Designing a nanobody against RsfS

The starting design is a 115-residue nanobody with no reliably predicted position on its target, the bacterial ribosomal silencing factor RsfS. Structures and outcomes alike are computed rather than measured, with each mutation's effect inferred from a predicted interface.

Target: MDNISQNEKLSTIVKALDSKRAEDIRIIEIGDLSIVADYFVIANGTSSTQTKALAEEVEFKMSQIGIEPNRTEGYQGATWVVLDYGDIIVHVFYKETRDHYNLERLWSDGKDIDVKQFLPDEPQD

Starting design: QLQLVESGGGLVQAGGSMRLSCAASRNIDSYYMGWHRQAPGKQRELVAKIRYDKERYADSVKGRFTISRDNTKNTVYLQMNSLKVEDTAVYYCAAVESILAPSYWGQGTQVTVSS

The two are predicted to dock like this:
């Protein structure tokens, strides 16, 4: 049982990604479909440098609320960084890698959660 | 290749208890482990899952079912208490090593709850 709500964790993650200008932030609720997590958070950067910076910012902001990932993968290559927070798995992709794996299509039976609820004023892109 | 074998199913009266076991053919310390079930005419649904000592349950079974594992025996358990007719299903053990890896499934064990 987590001491910090899932919504607070999702909000922290989304705000961190947005602050570093991540592209196309998505949340997919998969808890009724899969044993791996309750939520995937998916976003991309446009360079390996930005991709790494996005993932690092998520870790930094989550650490400020006392949460460290159980496991991280992909920092060395910075094309697909996975931050495993147990009930929430964050996927930070380089854009071409996101297009290749198309994780959203693989999990299309999941429920899209509107990320705008975590961002107070979100301009249209 | 990981093999999973479920056991412990059978017939039980409503209100009763039953414990399912899922034996793995090798070490499962790093795996996401869980139980799904499929009732006749329904889609397979997640029942319970465990990784890193964190347990999650479907709302329909919270408070009645407990998932656990014994990594020294490479075995995952599902303790089912206060069983209802609605719990009647084939129960499948599932394992995933990482988010990119294929899922492994057991063959299933039938649980039938009679009123």
């Amino acid at each position: 049982m987590d001491n910090i709500s899932q919504n607070e964790k999702l909000s922290t993650i989304v705000k961190a990604l947005d602050s570093k200008r991540a592209e196309d932030i998505r949340i997919i609720e998969i808890g009724d479909l899969s044993i791996v997590a309750d939520y995937f958070v998916i976003a991309n950067g446009t360079s390996s440098t930005q991709t790494k910076a996005l993932a690092e910012e998520v870790e930094f902001k989550m650490s400020q609320i006392g949460i460290e990932p159980n496991r991280t993968e992909g920092y060395q290559g910075a094309t697909w960084v996975v931050l495993d927070y147990g009930d929430i798995i964050v996927h930070v992709f380089y854009k071409e890698t996101r297009d290749h794996y198309n994780l959203e299509r693989l999990w299309s039976d999941g429920k899209d959660i509107d990320v705008k609820q975590f961002l107070p004023d979100e301009p249209q892109d | 290749q990981l093999q999973l074998v479920e056991s412990g199913g059978g017939l039980v009266q409503a209100g009763g208890s039953m414990r399912l076991s899922c034996a793995a053919s090798r070490n499962i310390d790093s795996y996401y482990m869980g139980w799904h079930r499929q009732a006749p005419g329904k889609q397979r649904e997640l029942v319970a899952k465990i990784r890193y000592d964190k347990e999650r349950y479907a709302d329909s079974v919270k408070g009645r079912f407990t998932i656990s594992r014994d990594n020294t025996k490479n075995t995952v358990y599902l303790q089912m208490n206060s069983l209802k007719v609605e719990d009647t299903a084939v129960y499948y053990c599932a394992a995933v090593e990482s988010i990119l890896a294929p899922s492994y499934w057991g063959q299933g064990t039938q649980v039938t709850v009679s009123s």

Numbering is sequential along each chain, not by an antibody scheme. Target residues are marked as such, and all others belong to the binder. Each candidate is built from and compared with the incumbent, the best design so far.

1. Q: What do Y to L at position 32 in CDR1 and A to M at position 95 in CDR3 do? A: Predicted binding is reduced. Neither design has a dependable pose, so contacts cannot explain why. The starting design remains the incumbent.

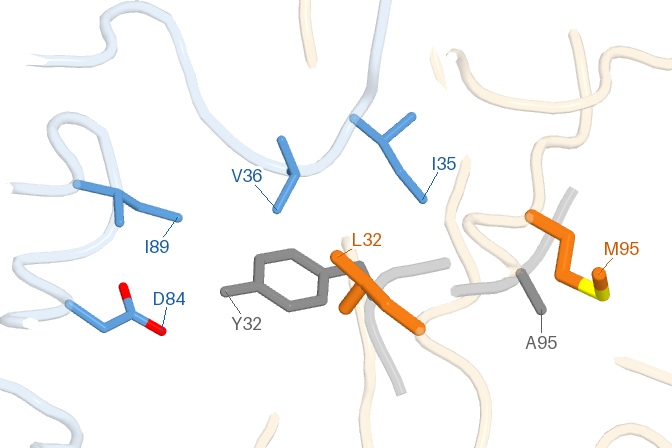
Y to L at position 32 and A to M at position 95, with old side chains gray, new ones orange, and target I35, V36, D84 and I89 blue. The close-ups each come from a single predicted structure, whose polar contacts are dashed; the text follows the consensus of the predictions, so the two can differ.

2. Q: What about V to I at position 96 in CDR3? A: The mutation is predicted to be neutral. With this slightly larger hydrophobic side chain, the binder's placement is still uncertain, and V96 stays.

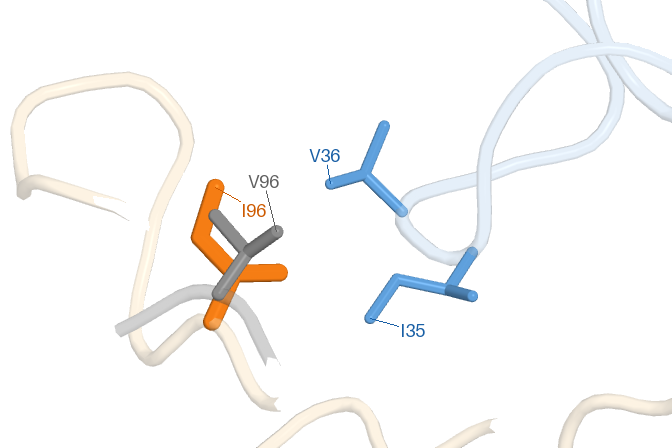
V to I at position 96, with target I35 and V36.

3. Q: How do Y to G at position 32 and K to Y at position 54 in CDR2 fare? A: Predicted binding is improved. A defined pose emerges, with Y54 resting against target loop residues G86 and D87, and G32 grazing target I35. Removing one ring may make room while adding another supplies packing, but their effects are not separated. This candidate becomes the incumbent.

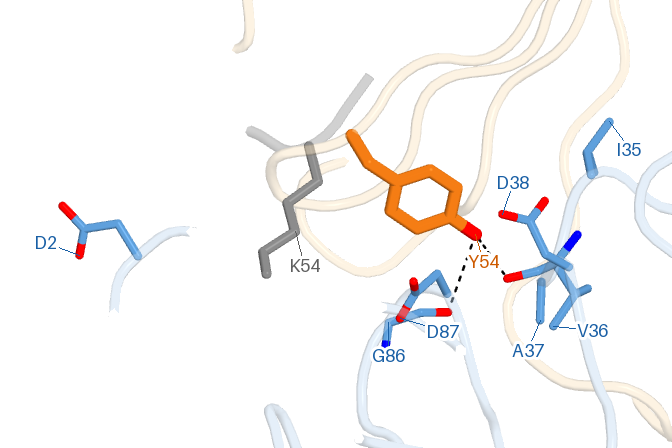
K to Y at position 54, with target A37, D38, G86 and D87.

4. Q: What follows from Y to V at position 54 and I to Y at position 99 in CDR3? A: The pair is predicted to be severely damaging. No reliable pose remains. In the incumbent, Y54 meets target G86 and D87, while I99 nestles among target F40, W80, H91 and L103. That largely hydrophobic patch may not accept tyrosine's bulk and hydroxyl, though either mutation could be responsible. Neither is kept.

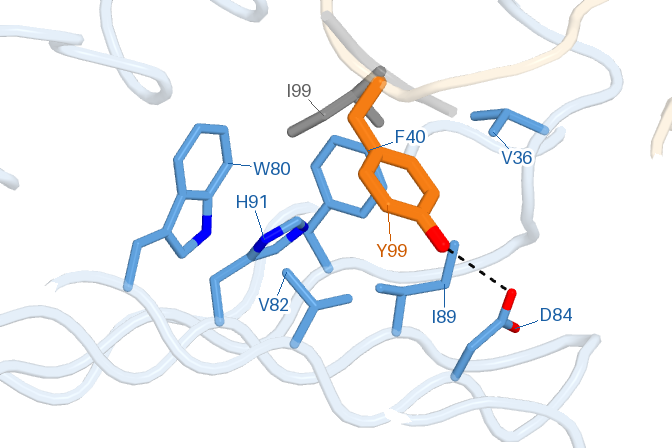
I to Y at position 99, with target F40, W80 and H91.

5. Q: How do S to D at position 30 in CDR1 and Y to N at position 54 compare? A: The candidate is inferior by the score and is dropped. Position 30, previously without a stable contact, now brushes target R71. N54 keeps target D87 but loses target G86. Y52 also loses its hydrogen bond and packing with target D84, R56 loses its salt bridge to target D87, and R51 nears the like-charged target R71. This disturbed polar network may explain the decline.

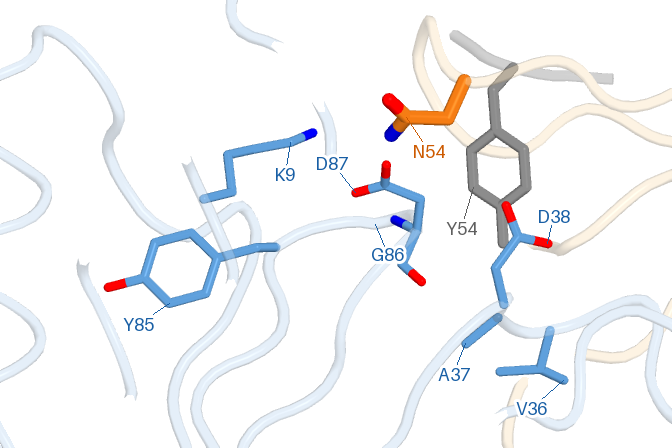
Y to N at position 54, with target Y85, G86 and D87.

6. Q: What happens with K to R at position 49 in CDR2 and E to P at position 97 in CDR3? A: They are computed to be unfavorable, and the incumbent stands. The pose becomes uncertain. Beforehand, K49 hydrogen-bonds to the backbone of target G31, S34 and A37, lies against target I35 and pairs with target D38, while E97 has no regular partner. Arginine's broader tip may fit this loop poorly, or proline may distort CDR3.

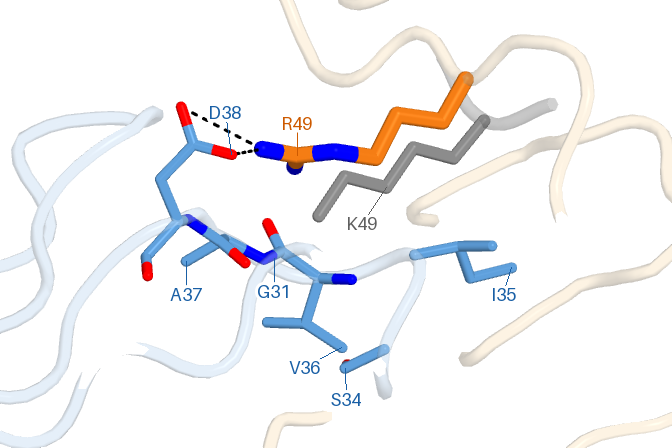
K to R at position 49, with target G31, S34, A37 and D38.

7. Q: What is the effect of G to K at position 34 in CDR1 and R to T at position 51 in CDR2? A: Predicted binding is greatly reduced. The binder can no longer be placed with confidence. Threonine cannot reproduce the salt bridge to target D84 made by R51, which also packs and hydrogen-bonds with target V36. Lysine may crowd target I35, which G34 just reaches. Both mutations are discarded.

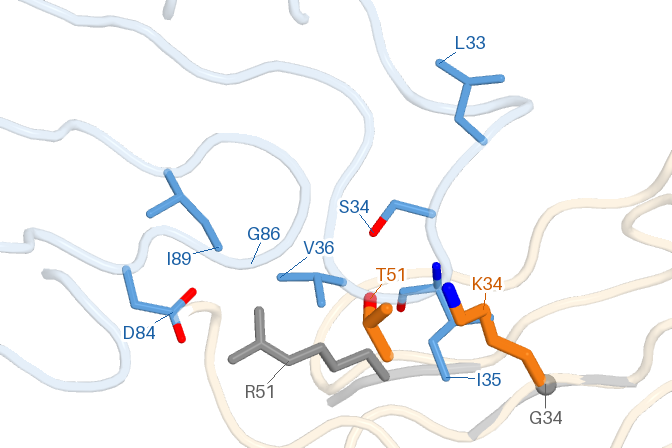
R to T at position 51 and G to K at position 34, laid onto the earlier design's pose, with target I35, V36 and D84.

8. Q: What comes of M to E at position 33 in CDR1 and R to Y at position 56 in CDR2? A: The pair is predicted to be deleterious. Position 33 still skims target I35, but Y56 has no lasting contact to replace the salt bridges from R56 to target D38 and D87. The binder shifts, and S103 gains hydrogen bonds to target S34 and I35 while K49 loses its bonds to the target backbone. Removing positive charge beside acidic residues is a plausible cause. The incumbent holds.

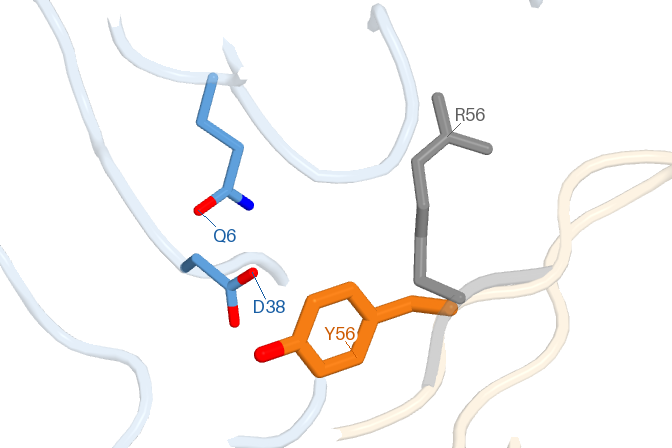
R to Y at position 56, with the old binder laid onto the new pose, beside target Q6 and D38.

9. Q: What about M to V at position 33 and V to A at position 96? A: Predicted binding is greatly improved. Position 33 keeps its glancing contact with target I35, and A96 packs against target I35 but gives up target V36. I99 now takes up target V36 and gains a backbone hydrogen bond to target W107, while Y54 bonds to the backbone of target A37. Some contacts go, including I99 with target W80. The smaller side chains may together let CDR3 settle better. Both enter the new incumbent.

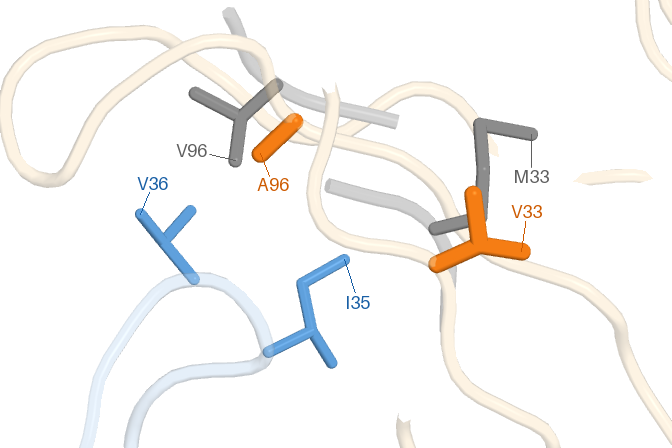
V to A at position 96 and M to V at position 33, with target I35 and V36.

10. Q: How do G to A at position 32 and L to F at position 100 in CDR3 fare? A: They are computed to be unfavorable and are not kept. A32 presses more closely on target I35 and V36, and F100 adds target H91 to existing contacts with target W80 and L103. However, the hydrogen bonds from Y54 to target A37 and from I99 to target W107 disappear. Extra bulk may gain local packing at its neighbors' expense.

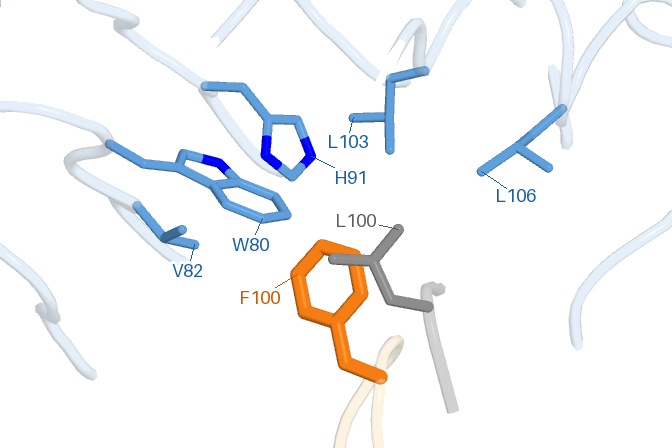
L to F at position 100, with target W80, H91 and L103.

11. Q: What do Y to R at position 54 and A to Y at position 96 do? A: This candidate is far inferior by the score. It has no trustworthy pose. Arginine replaces a ring that lies on target G86 and D87 and bonds to the backbone of target V36 and A37. Tyrosine may be too large where A96 meets target I35. Either could matter, and the incumbent stays.

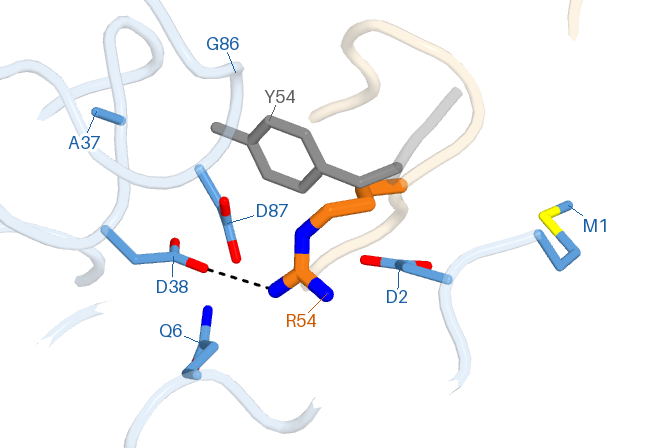
Y to R at position 54, with target A37, D38, G86 and D87.

12. Q: What does Y to N at position 54 do alone? A: Predicted binding is essentially unchanged. N54 gives up tyrosine's hydrogen bonds to target V36 and A37, but still packs against target D87 and now bonds to its backbone, which may compensate. This suggests that D30 contributes to the decline in candidate 5, although the surrounding sequence differs. The incumbent keeps Y54.

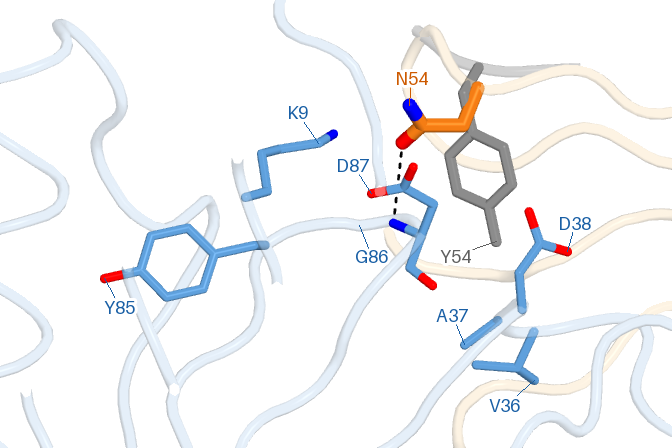
Y to N at position 54, with target V36, A37, G86 and D87.

13. Q: What follows from G to A at position 32 and D to Q at position 53 in CDR2? A: Predicted binding is reduced, so neither is retained. Position 53 has no consistent contact before or after. A32 again sits closer against target I35 and V36, and Y54 trades its hydrogen bonds to target V36 and A37 for the backbone of target Y85. Both A32 candidates disturb Y54, hinting that even a methyl group crowds this spot, though neither isolates it.

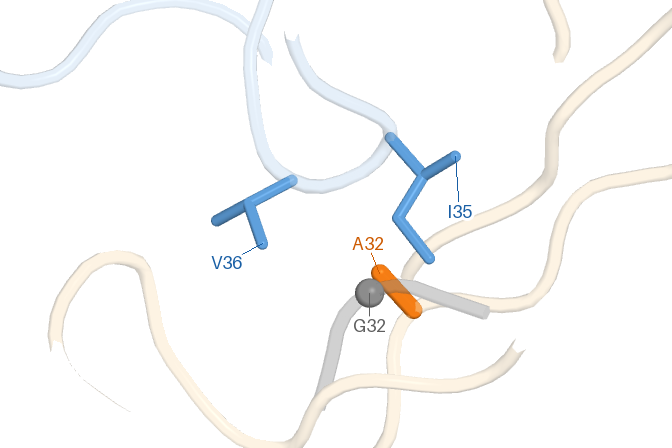
G to A at position 32, with target I35 and V36.

14. Q: How do K to N at position 49 and A to Y at position 96 compare? A: They are predicted to be strongly deleterious, and the incumbent remains. The binder loses its defined placement. Asparagine lacks the charge that pairs K49 with target D38, and probably the reach for the neighboring target backbone. Y96 may again clash with target I35, so the cause is not separable.

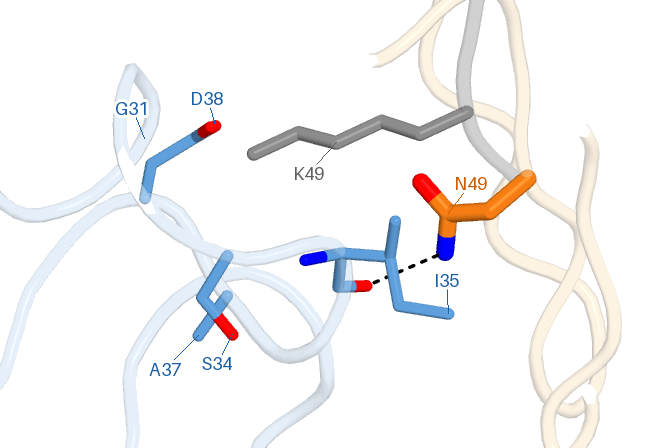
K to N at position 49, with target G31, S34, A37 and D38.

15. Q: What happens with Y to L at position 52 in CDR2? A: The mutation is predicted to be damaging. Leucine still lies against target N70 but loses target G86 and the hydrogen bond to target D84. I99 also loses its bond to target W107. Hydrophobic bulk alone seems a poor substitute for a ring with a hydroxyl, and Y52 stays.

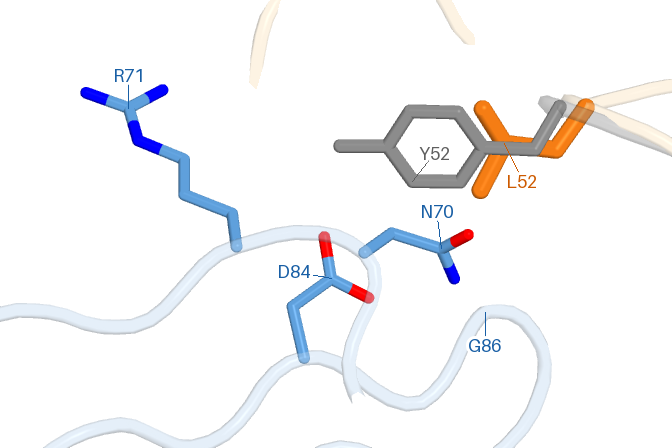
Y to L at position 52, with target N70, D84 and G86.

16. Q: What is the effect of D to G at position 53? A: It is predicted to be beneficial. Aspartate has no stable partner, and glycine only grazes target M1. Elsewhere, R56 gains packing on target G31 and a salt bridge to target D32, although Y54 loses its bonds to target V36 and A37, and R51 approaches target R71. Glycine may let the loop adjust while removing a negative charge near an acidic surface. This candidate becomes the incumbent.

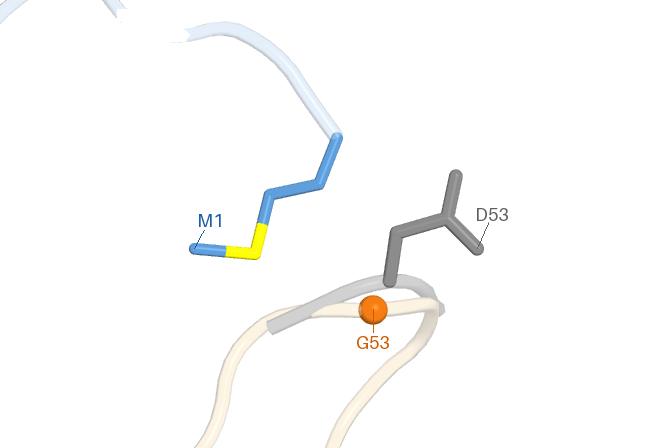
D to G at position 53, with target M1.

17. Q: What comes of Y to G at position 54 and S to V at position 98 in CDR3? A: The pair is computed to be highly unfavorable and is discarded. G54 retains neither tyrosine's packing on target M1, G86 and D87 nor its hydrogen bond to target D2. V98 skims target V36, as serine does, and adds only a light touch on target R71. I99 loses its bond to target W107. The missing side chain at 54 is a likely cause, but is not tested alone.

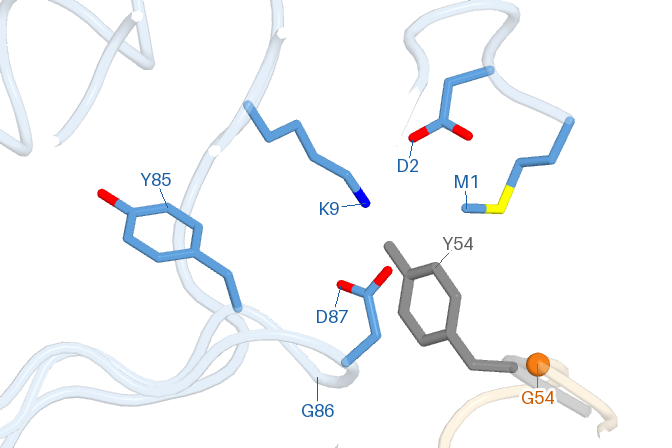
Y to G at position 54, with target M1, D2, G86 and D87.

The best design overall is candidate 16, which is far superior to the start by the score and has a confidently predicted interface. Its new residues are G32, V33, G53, Y54 and A96.

Final design: QLQLVESGGGLVQAGGSMRLSCAASRNIDSYGVGWHRQAPGKQRELVAKIRYGYERYADSVKGRFTISRDNTKNTVYLQMNSLKVEDTAVYYCAAAESILAPSYWGQGTQVTVSS

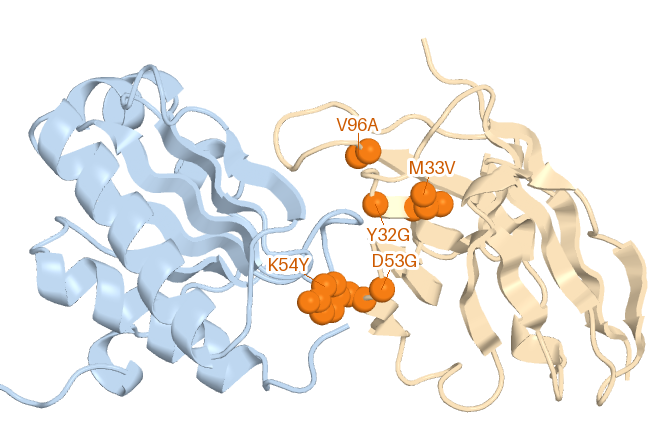
The final complex, with the target pale blue, the binder pale orange and side chains that differ from the start as orange spheres.

What does RsfS want from a binder? In CDR2, the predictions favor long, positive side chains facing acidic target residues. K49 pairs with target D38 and bonds to the adjoining loop backbone, R51 pairs with target D84, and R56 with target D32 and D38. Tyrosine is preferred to leucine at 52, against target N70 and G86. Position 54 appears to need a side chain that both packs and hydrogen-bonds, with tyrosine retained and asparagine tolerated in one setting.

In CDR3, the predictions favor aliphatic side chains on the target's hydrophobic patch. I99 sits among target V36, F40, H91, L103 and W107, and L100 rests on target W80 and L103. Nearby, E97 forms a salt bridge with target R71. Small residues are favored around target I35 and V36, namely G32, V33, G34 and A96, as is glycine in place of aspartate at 53.

The predictions argue against adding bulk around target I35, removing the positive charges of CDR2, stripping the side chain from 54, or placing aromatic rings at 99 and 100. These warnings rest on paired mutations, so they are less certain for any one position than the preferences for Y52 and G53, which are tested singly.